Q: The target is the bacterial heme-degrading monooxygenase HmoB.

Target sequence: MFVVLINFPSIKAGKEAEFEEWFAWSNQQFARFNGFVGRRLLKPVGGGRYAAIVEFESEDNFRAMHGSAEHDEAGERVRPLLQGSPTPQFYEVVVE

Starting minibinder: LPLSAAEISRKLAELEARLGTEEARAAARAFRARVARSGGKTNRQLTKEFEFFLAMLRAAMENRGEDTSAVDEQFDFLFFGR

Backbone model:
């Protein structure tokens, strides 16, 4: 199991609802890819920034989604809503 | 916007000059050498590999407590075209 933790930058003021709608839409696009397990948006509690947990069966499966036209379109749509670049961190599941 | 192998190689040389540790510099040199050997890949494929390399380098640097600002600038360029 290949896991990506995405740390989002601050969302532009007043764009949080649009950002959440974007995530839901993009999730539907990415769910069609081989090896997709799940992708969840985390809203901060008590302050902070949004994060996402993305799970694929393998790194190669994730790389295929990451290199897709669907991922490019998602990036184009979200760019106006963000005040910086999302940054990923990569994990392997070792205990379930 | 896809980058060519030459553009990626130039950006890696610029990045290496700004990295503060030999571990990070060696990683950038190693990836640059792989770009030079990766004939037959499209600009789109090379750019996606570059993005993934930057993500891995940043994570390693952050884990070591190193300043990631040079890598962050490359992420911003790829994401915003700046």
């Amino acid at each position: 199991m290949f896991v990506v933790l995405i740390n989002f930058p601050s969302i532009k003021a007043g764009k949080e609802a649009e950002f959440e709608e974007w995530f839901a839409w993009s999730n539907q696009q990415f769910a069609r890819f081989n090896g997709f397990v799940g992708r969840r948006l985390l809203k901060p509690v008590g302050g902070g920034r949004y994060a996402a947990i993305v799970e694929f069966e393998s790194e190669d499966n994730f790389r295929a989604m990451h290199g897709s036209a669907e991922h490019d379109e998602a990036g184009e749509r979200v760019r106006p809503l963000l005040q910086g670049s999302p940054t990923p961190q990569f994990y392997e599941v070792v205990v379930e | 916007l896809p980058l060519s192998a030459a553009e990626i190689s130039r950006k890696l040389a610029e990045l290496e000059a700004r990295l503060g540790t030999e571990e990070a510099r060696a990683a950038a040199r190693a990836f640059r050498a792989r770009v030079a050997r990766s004939g037959g890949k499209t600009n789109r494929q090379l750019t996606k590999e570059f993005e993934f390399f930057l993500a891995m380098l940043r994570a390693a640097m952050e884990n070591r407590g190193e300043d990631t600002s040079a890598v962050d600038e490359q992420f911003d360029f790829l994401f915003f075209g700046r």

Every structure and every effect on binding here is computed, not measured.

The first round is M56L, in binder helix 3. For binding to the target, is it an upgrade or a downgrade?

A: Neither; it is predicted to be a sideways move. Methionine rests against target F90 and leucine does too, so either hydrophobic side chain seems to suit that ring. Binder K48 stops packing against target H66. The starting design remains the template, the best design so far, on which each mutation is made.

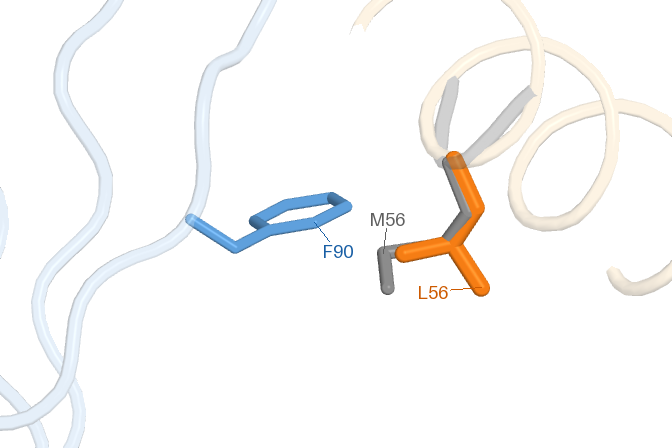
M56L beside target F90, with the old side chain in gray, the new one in orange and the target in blue. Here and below, any dashes link polar atoms that lie close in one sampled model; the text follows the consensus of the predictions, so the two can differ.

Q: Explain what F80V, in helix 4, does to binding.

A: It leaves predicted binding about unchanged. Phenylalanine lies against target R79 and G84, while the smaller valine reaches only G84. The binder shifts, giving up some contacts with target H66, S68 and R79 and adding others with Q89 and F90, which may compensate.

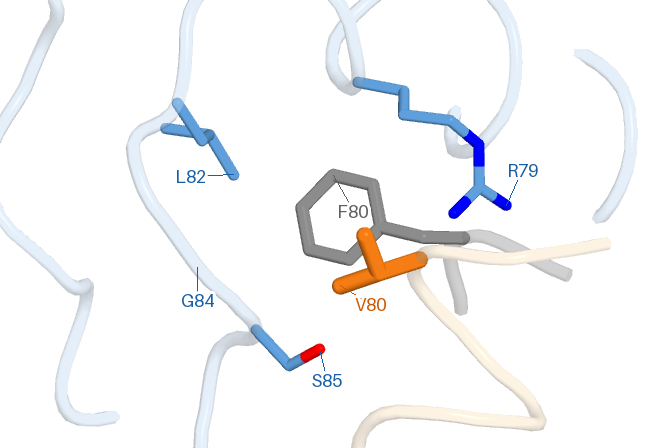
F80V with target R79, L82, G84 and S85.

Q: Would you expect F79Y, next door, to loosen the binder's hold?

A: No, the modelled hold is much the same. Tyrosine keeps the backbone hydrogen bond to target R79 and the packing against S85 and P86, but loses phenylalanine's packing against R79 and L82. Binder A59 and F80 pick up contacts with target F90 and S85, respectively.

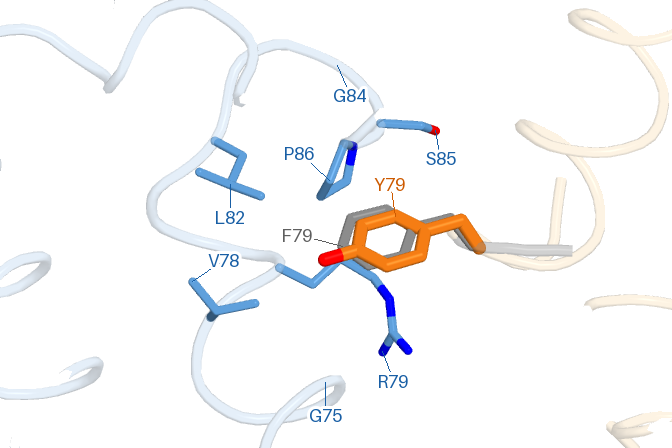
F79Y with target R79, L82, S85 and P86.

Q: Is R44K, in helix 3, an upgrade or a downgrade?

A: Neither, by prediction. Lysine preserves the positive charge and the salt bridge to target D72. It loses arginine's hydrogen bonds to the backbone of target G67 and S68, which suggests that those bonds add little.

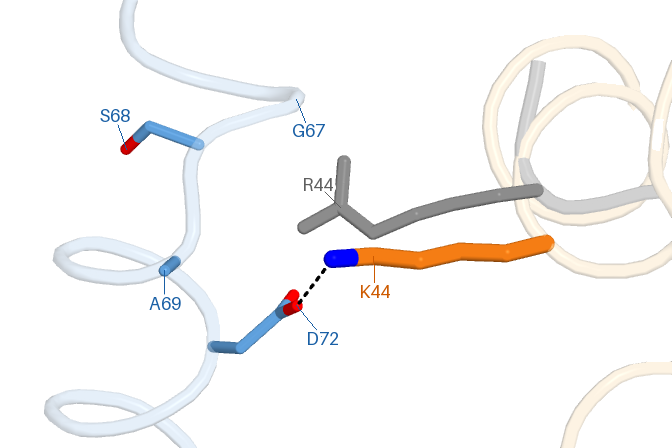
R44K with target G67, S68, A69 and D72.

Q: What does E62Q, also in helix 3, do to binding?

A: Computed binding stays about level. Glutamate and glutamine both hydrogen-bond to Q89 on a target strand, so the negative charge appears unnecessary for that pairing.

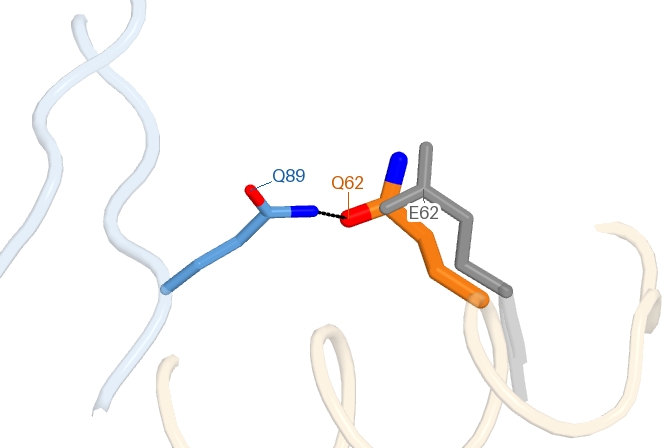
E62Q beside target Q89.

Q: Would F79I loosen the hold?

A: No, the expected hold is essentially unchanged. Isoleucine retains the backbone hydrogen bond to target R79 but none of the ring's packing. New contacts may make up for that: binder A59 meets target F90, binder N63 bonds to target Q89, and binder F80 reaches target S85.

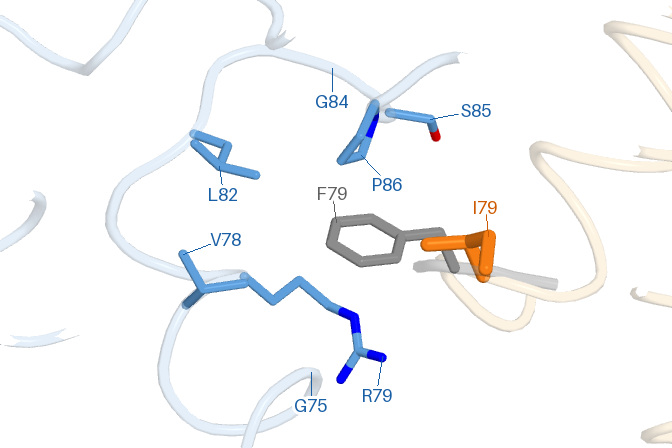
F79I with target R79, L82, S85 and P86.

Q: For binding, is R44N a step up or a step down?

A: It is a sideways step in the predictions. The shorter, neutral asparagine makes no lasting contact with the target, so even arginine's salt bridge to target D72 looks dispensable.

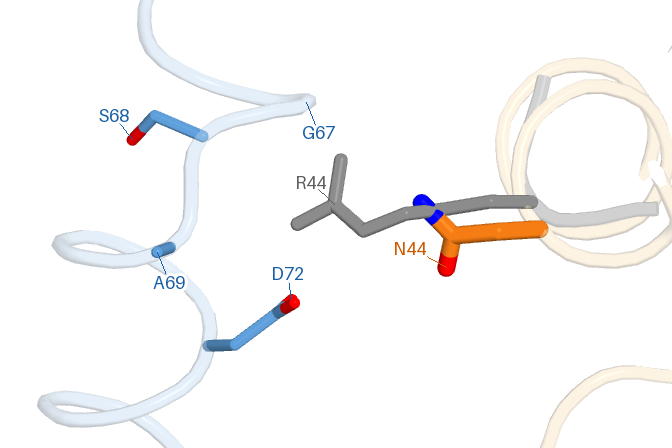
R44N with target G67, S68, A69 and D72.

Q: Explain how F79V affects binding.

A: Predicted binding hardly moves. Like isoleucine, valine keeps only the backbone hydrogen bond to target R79. Binder F75 and F80 now lean on target S85, and binder A59 on target F90, perhaps offsetting the missing ring.

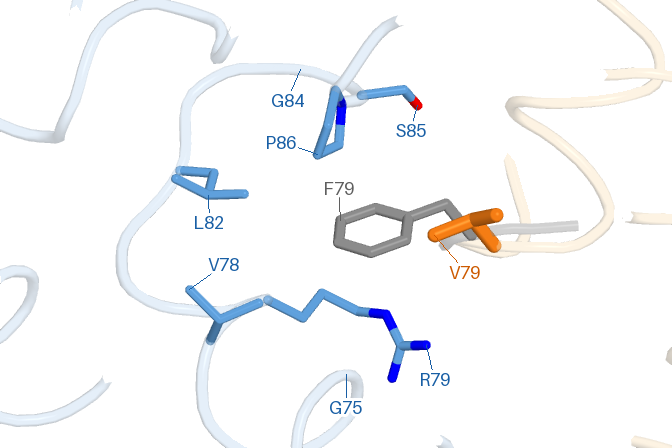
F79V with target R79, L82, S85 and P86.

Q: Would you expect R44H to weaken the binder's grip?

A: No, the modelled grip is about the same. Histidine sits against target D72 and hydrogen-bonds to it, in place of arginine's salt bridge and its bonds to the target backbone. This different way of meeting the aspartate brings no evident advantage.

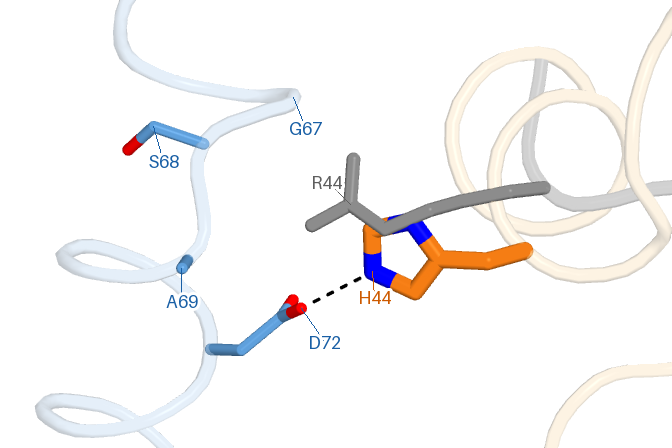
R44H with target G67, S68, A69 and D72.

Q: Is the F80S variant an upgrade or a downgrade?

A: Neither, as computed, and the template is still the starting design. The small, polar serine only grazes target R79, where phenylalanine packs against both R79 and G84. Binder A59 gains contact with target F90, while binder R82 comes near the like-charged target R79. Taken with F80V, this suggests that the ring is not essential.

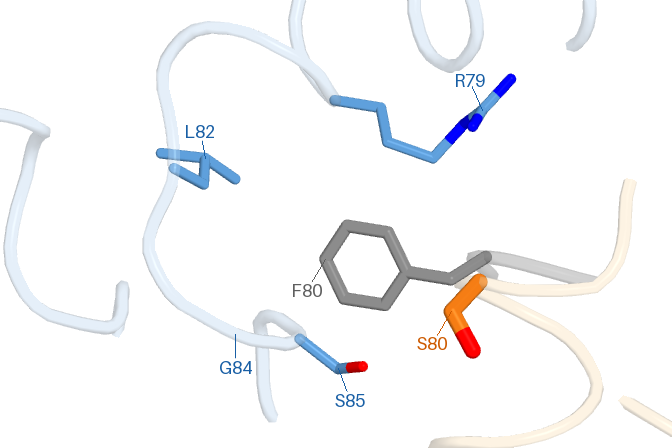
F80S with target R79, L82, G84 and S85.

Q: Explain what A55E, in helix 3, does to binding.

A: It greatly enhances predicted binding, and this variant becomes the template. Alanine sits against target P88 and F90. Glutamate keeps the P88 contact and reaches far enough to hydrogen-bond with target H66, a plausible source of the gain, since a carboxylate is a good partner for a histidine ring.

Elsewhere, binder K48 packs against target D72, binder A59 meets target F90, and binder N63 bonds to target Q89. The A59 and N63 contacts also turn up in neutral rounds, so they are unlikely to explain the gain alone.

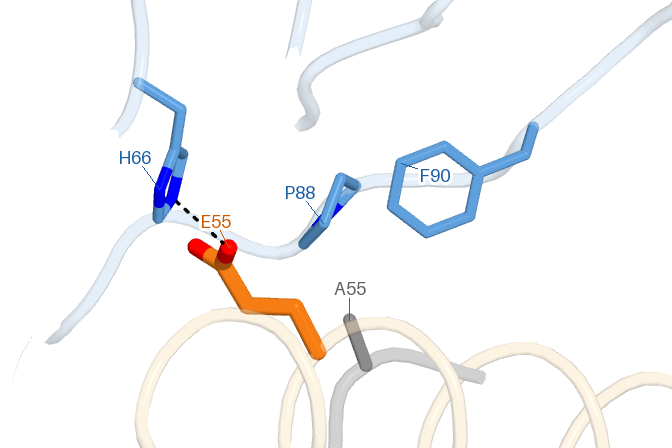
A55E with target H66, P88 and F90.

Q: Would you expect F75L, in helix 4, to loosen this template's hold?

A: No, it is predicted to tighten it, and F75L joins A55E in the template. Phenylalanine lies against target S85, which leucine only brushes. Binder F79 gains packing against target V78, and binder R44 loses its bond to the backbone of target S68. The smaller side chain may let binder F79 settle better, though the contacts do not establish the cause.

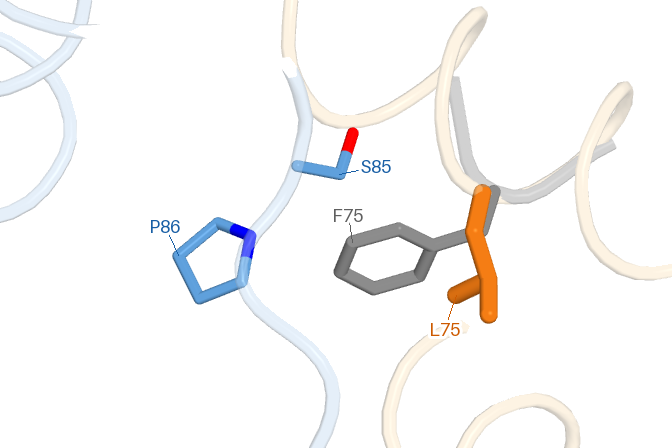
F75L beside target S85 and P86.

Q: Is K48T, in helix 3, an upgrade or a downgrade?

A: A predicted downgrade, so the template keeps K48. Lysine forms a salt bridge with target D72, hydrogen-bonds to H71 and the backbone of H66, and packs along H66, G67 and D72. Threonine touches only G67, probably because it lacks both the reach and the charge. A new bond from binder R58 to the backbone of target P88 does not make up the difference.

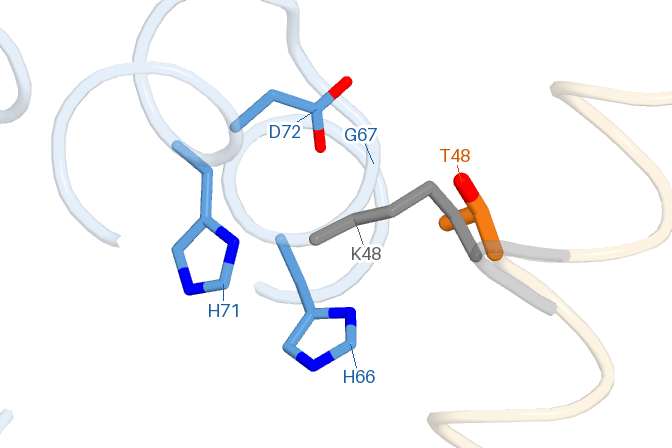
K48T with target H66, G67, H71 and D72.

Q: What does E55A do to binding?

A: It impairs modelled binding, and E55 stays. Alanine still touches target P88, but loses the hydrogen bond to target H66 and the F90 packing that glutamate has in this template. The reversal supports the value of glutamate, now with binder L75 present.

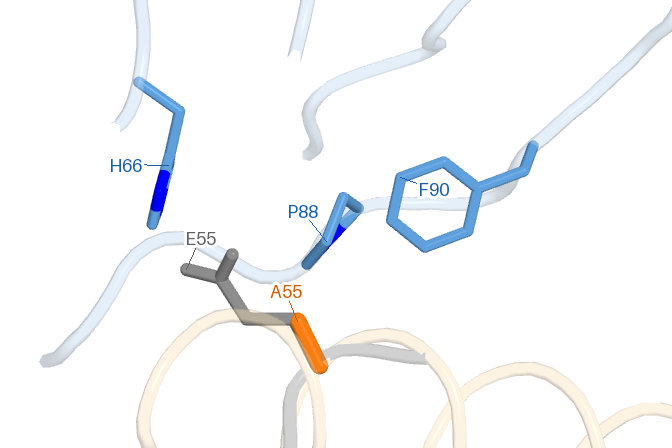
E55A with target H66, P88 and F90.

Q: Would you expect F79N to loosen the hold?

A: Yes, the predicted hold loosens, so the template keeps F79. Asparagine preserves the backbone hydrogen bond to target R79 but gives up the packing against V78, R79, L82, S85 and P86. Binder K48 also loses its contacts with target H66 and H71.

Isoleucine and valine shed the packing here at no apparent cost, so the trouble may be a polar amide facing a largely nonpolar patch. Those rounds use the starting design, however, so the different template could matter too.

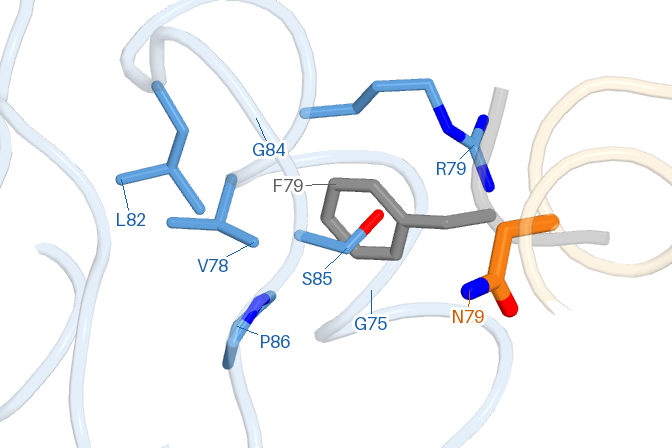
F79N with target V78, R79, L82, S85 and P86.

Q: For binding to the target, is R44F an upgrade or a downgrade?

A: An upgrade, by prediction, and it enters the template. Arginine's salt bridge to target D72 and its bond to the backbone of G67 give way to a ring lying across target S68, A69 and D72. Binder K48 loses its packing against target H66 and D72.

Lysine, asparagine and histidine make little difference here in the starting design, and histidine packs only against D72. The likely benefit is therefore phenylalanine's broader nonpolar cover of this surface.

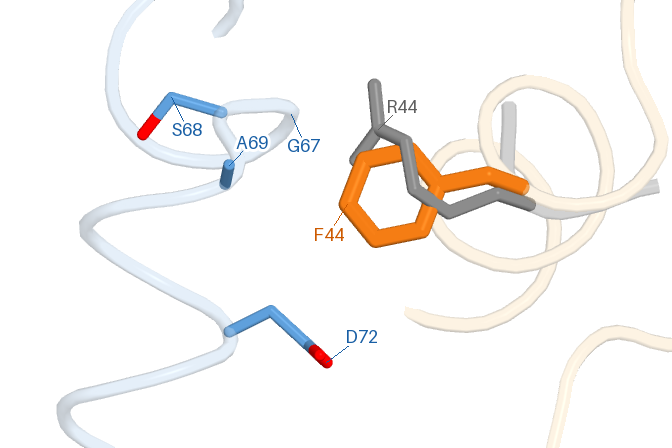
R44F with target G67, S68, A69 and D72.

Q: Explain what M56R does to binding.

A: It leaves expected binding about where it is, so M56 stays. Arginine rests against target F90 as methionine does, and adds a salt bridge to target E59. The cost of drawing charged groups out of water may cancel what the pairing offers.

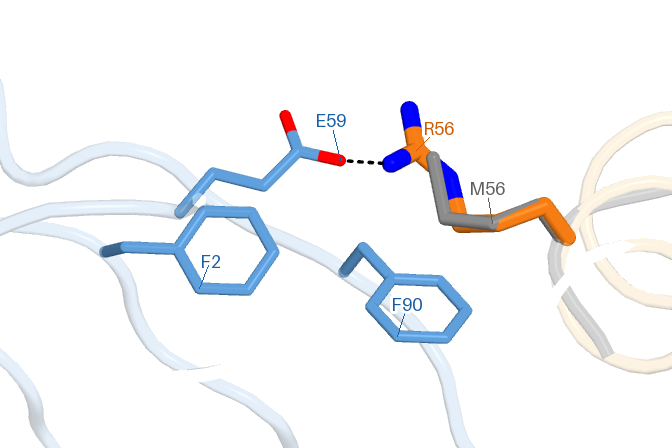
M56R with target F2, E59 and F90.

Q: Which design comes out best overall?

A: The one carrying R44F/A55E/F75L. It is predicted to bind far better than the starting design, and its interface is modelled with confidence.

Its sequence: LPLSAAEISRKLAELEARLGTEEARAAARAFRARVARSGGKTNFQLTKEFEFFLEMLRAAMENRGEDTSAVDEQLDFLFFGR

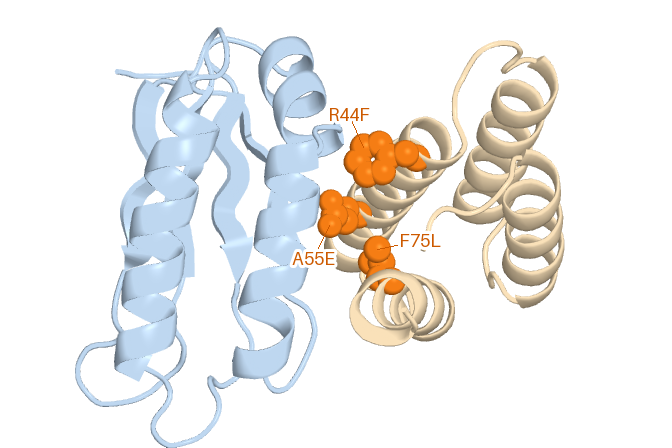
The whole final complex, with the target in pale blue, the binder in pale orange and the R44F/A55E/F75L side chains as orange spheres.

Q: What does this target want from a binder?

A: The predictions favor long, charged side chains reaching from binder helix 3 to the region around target H66: glutamate at 55 to bond with the histidine, and lysine at 48 to engage its backbone along with target H71 and D72. At binder position 44 they favor phenylalanine spread over target S68, A69 and D72.

The rest of helix 3 extends the interface. Binder F52, which no round varies, lies against target F62, R63, H66 and F90. Binder position 56 can cover target F90 with methionine, leucine or arginine, and position 62 can bond to target Q89 with glutamate or glutamine.

On binder helix 4, the predictions favor leucine over phenylalanine at 75, and a hydrophobic residue at 79, where phenylalanine spans the target patch from V78 to P86. Binder position 80 tolerates smaller residues, at least in the starting design.

The mutations to avoid, as modelled, are those that shorten binder 48 to threonine or 55 to alanine, or put asparagine at 79. A salt bridge alone is no assurance of better predicted binding: adding one at 56 or removing one at 44 can leave it much the same.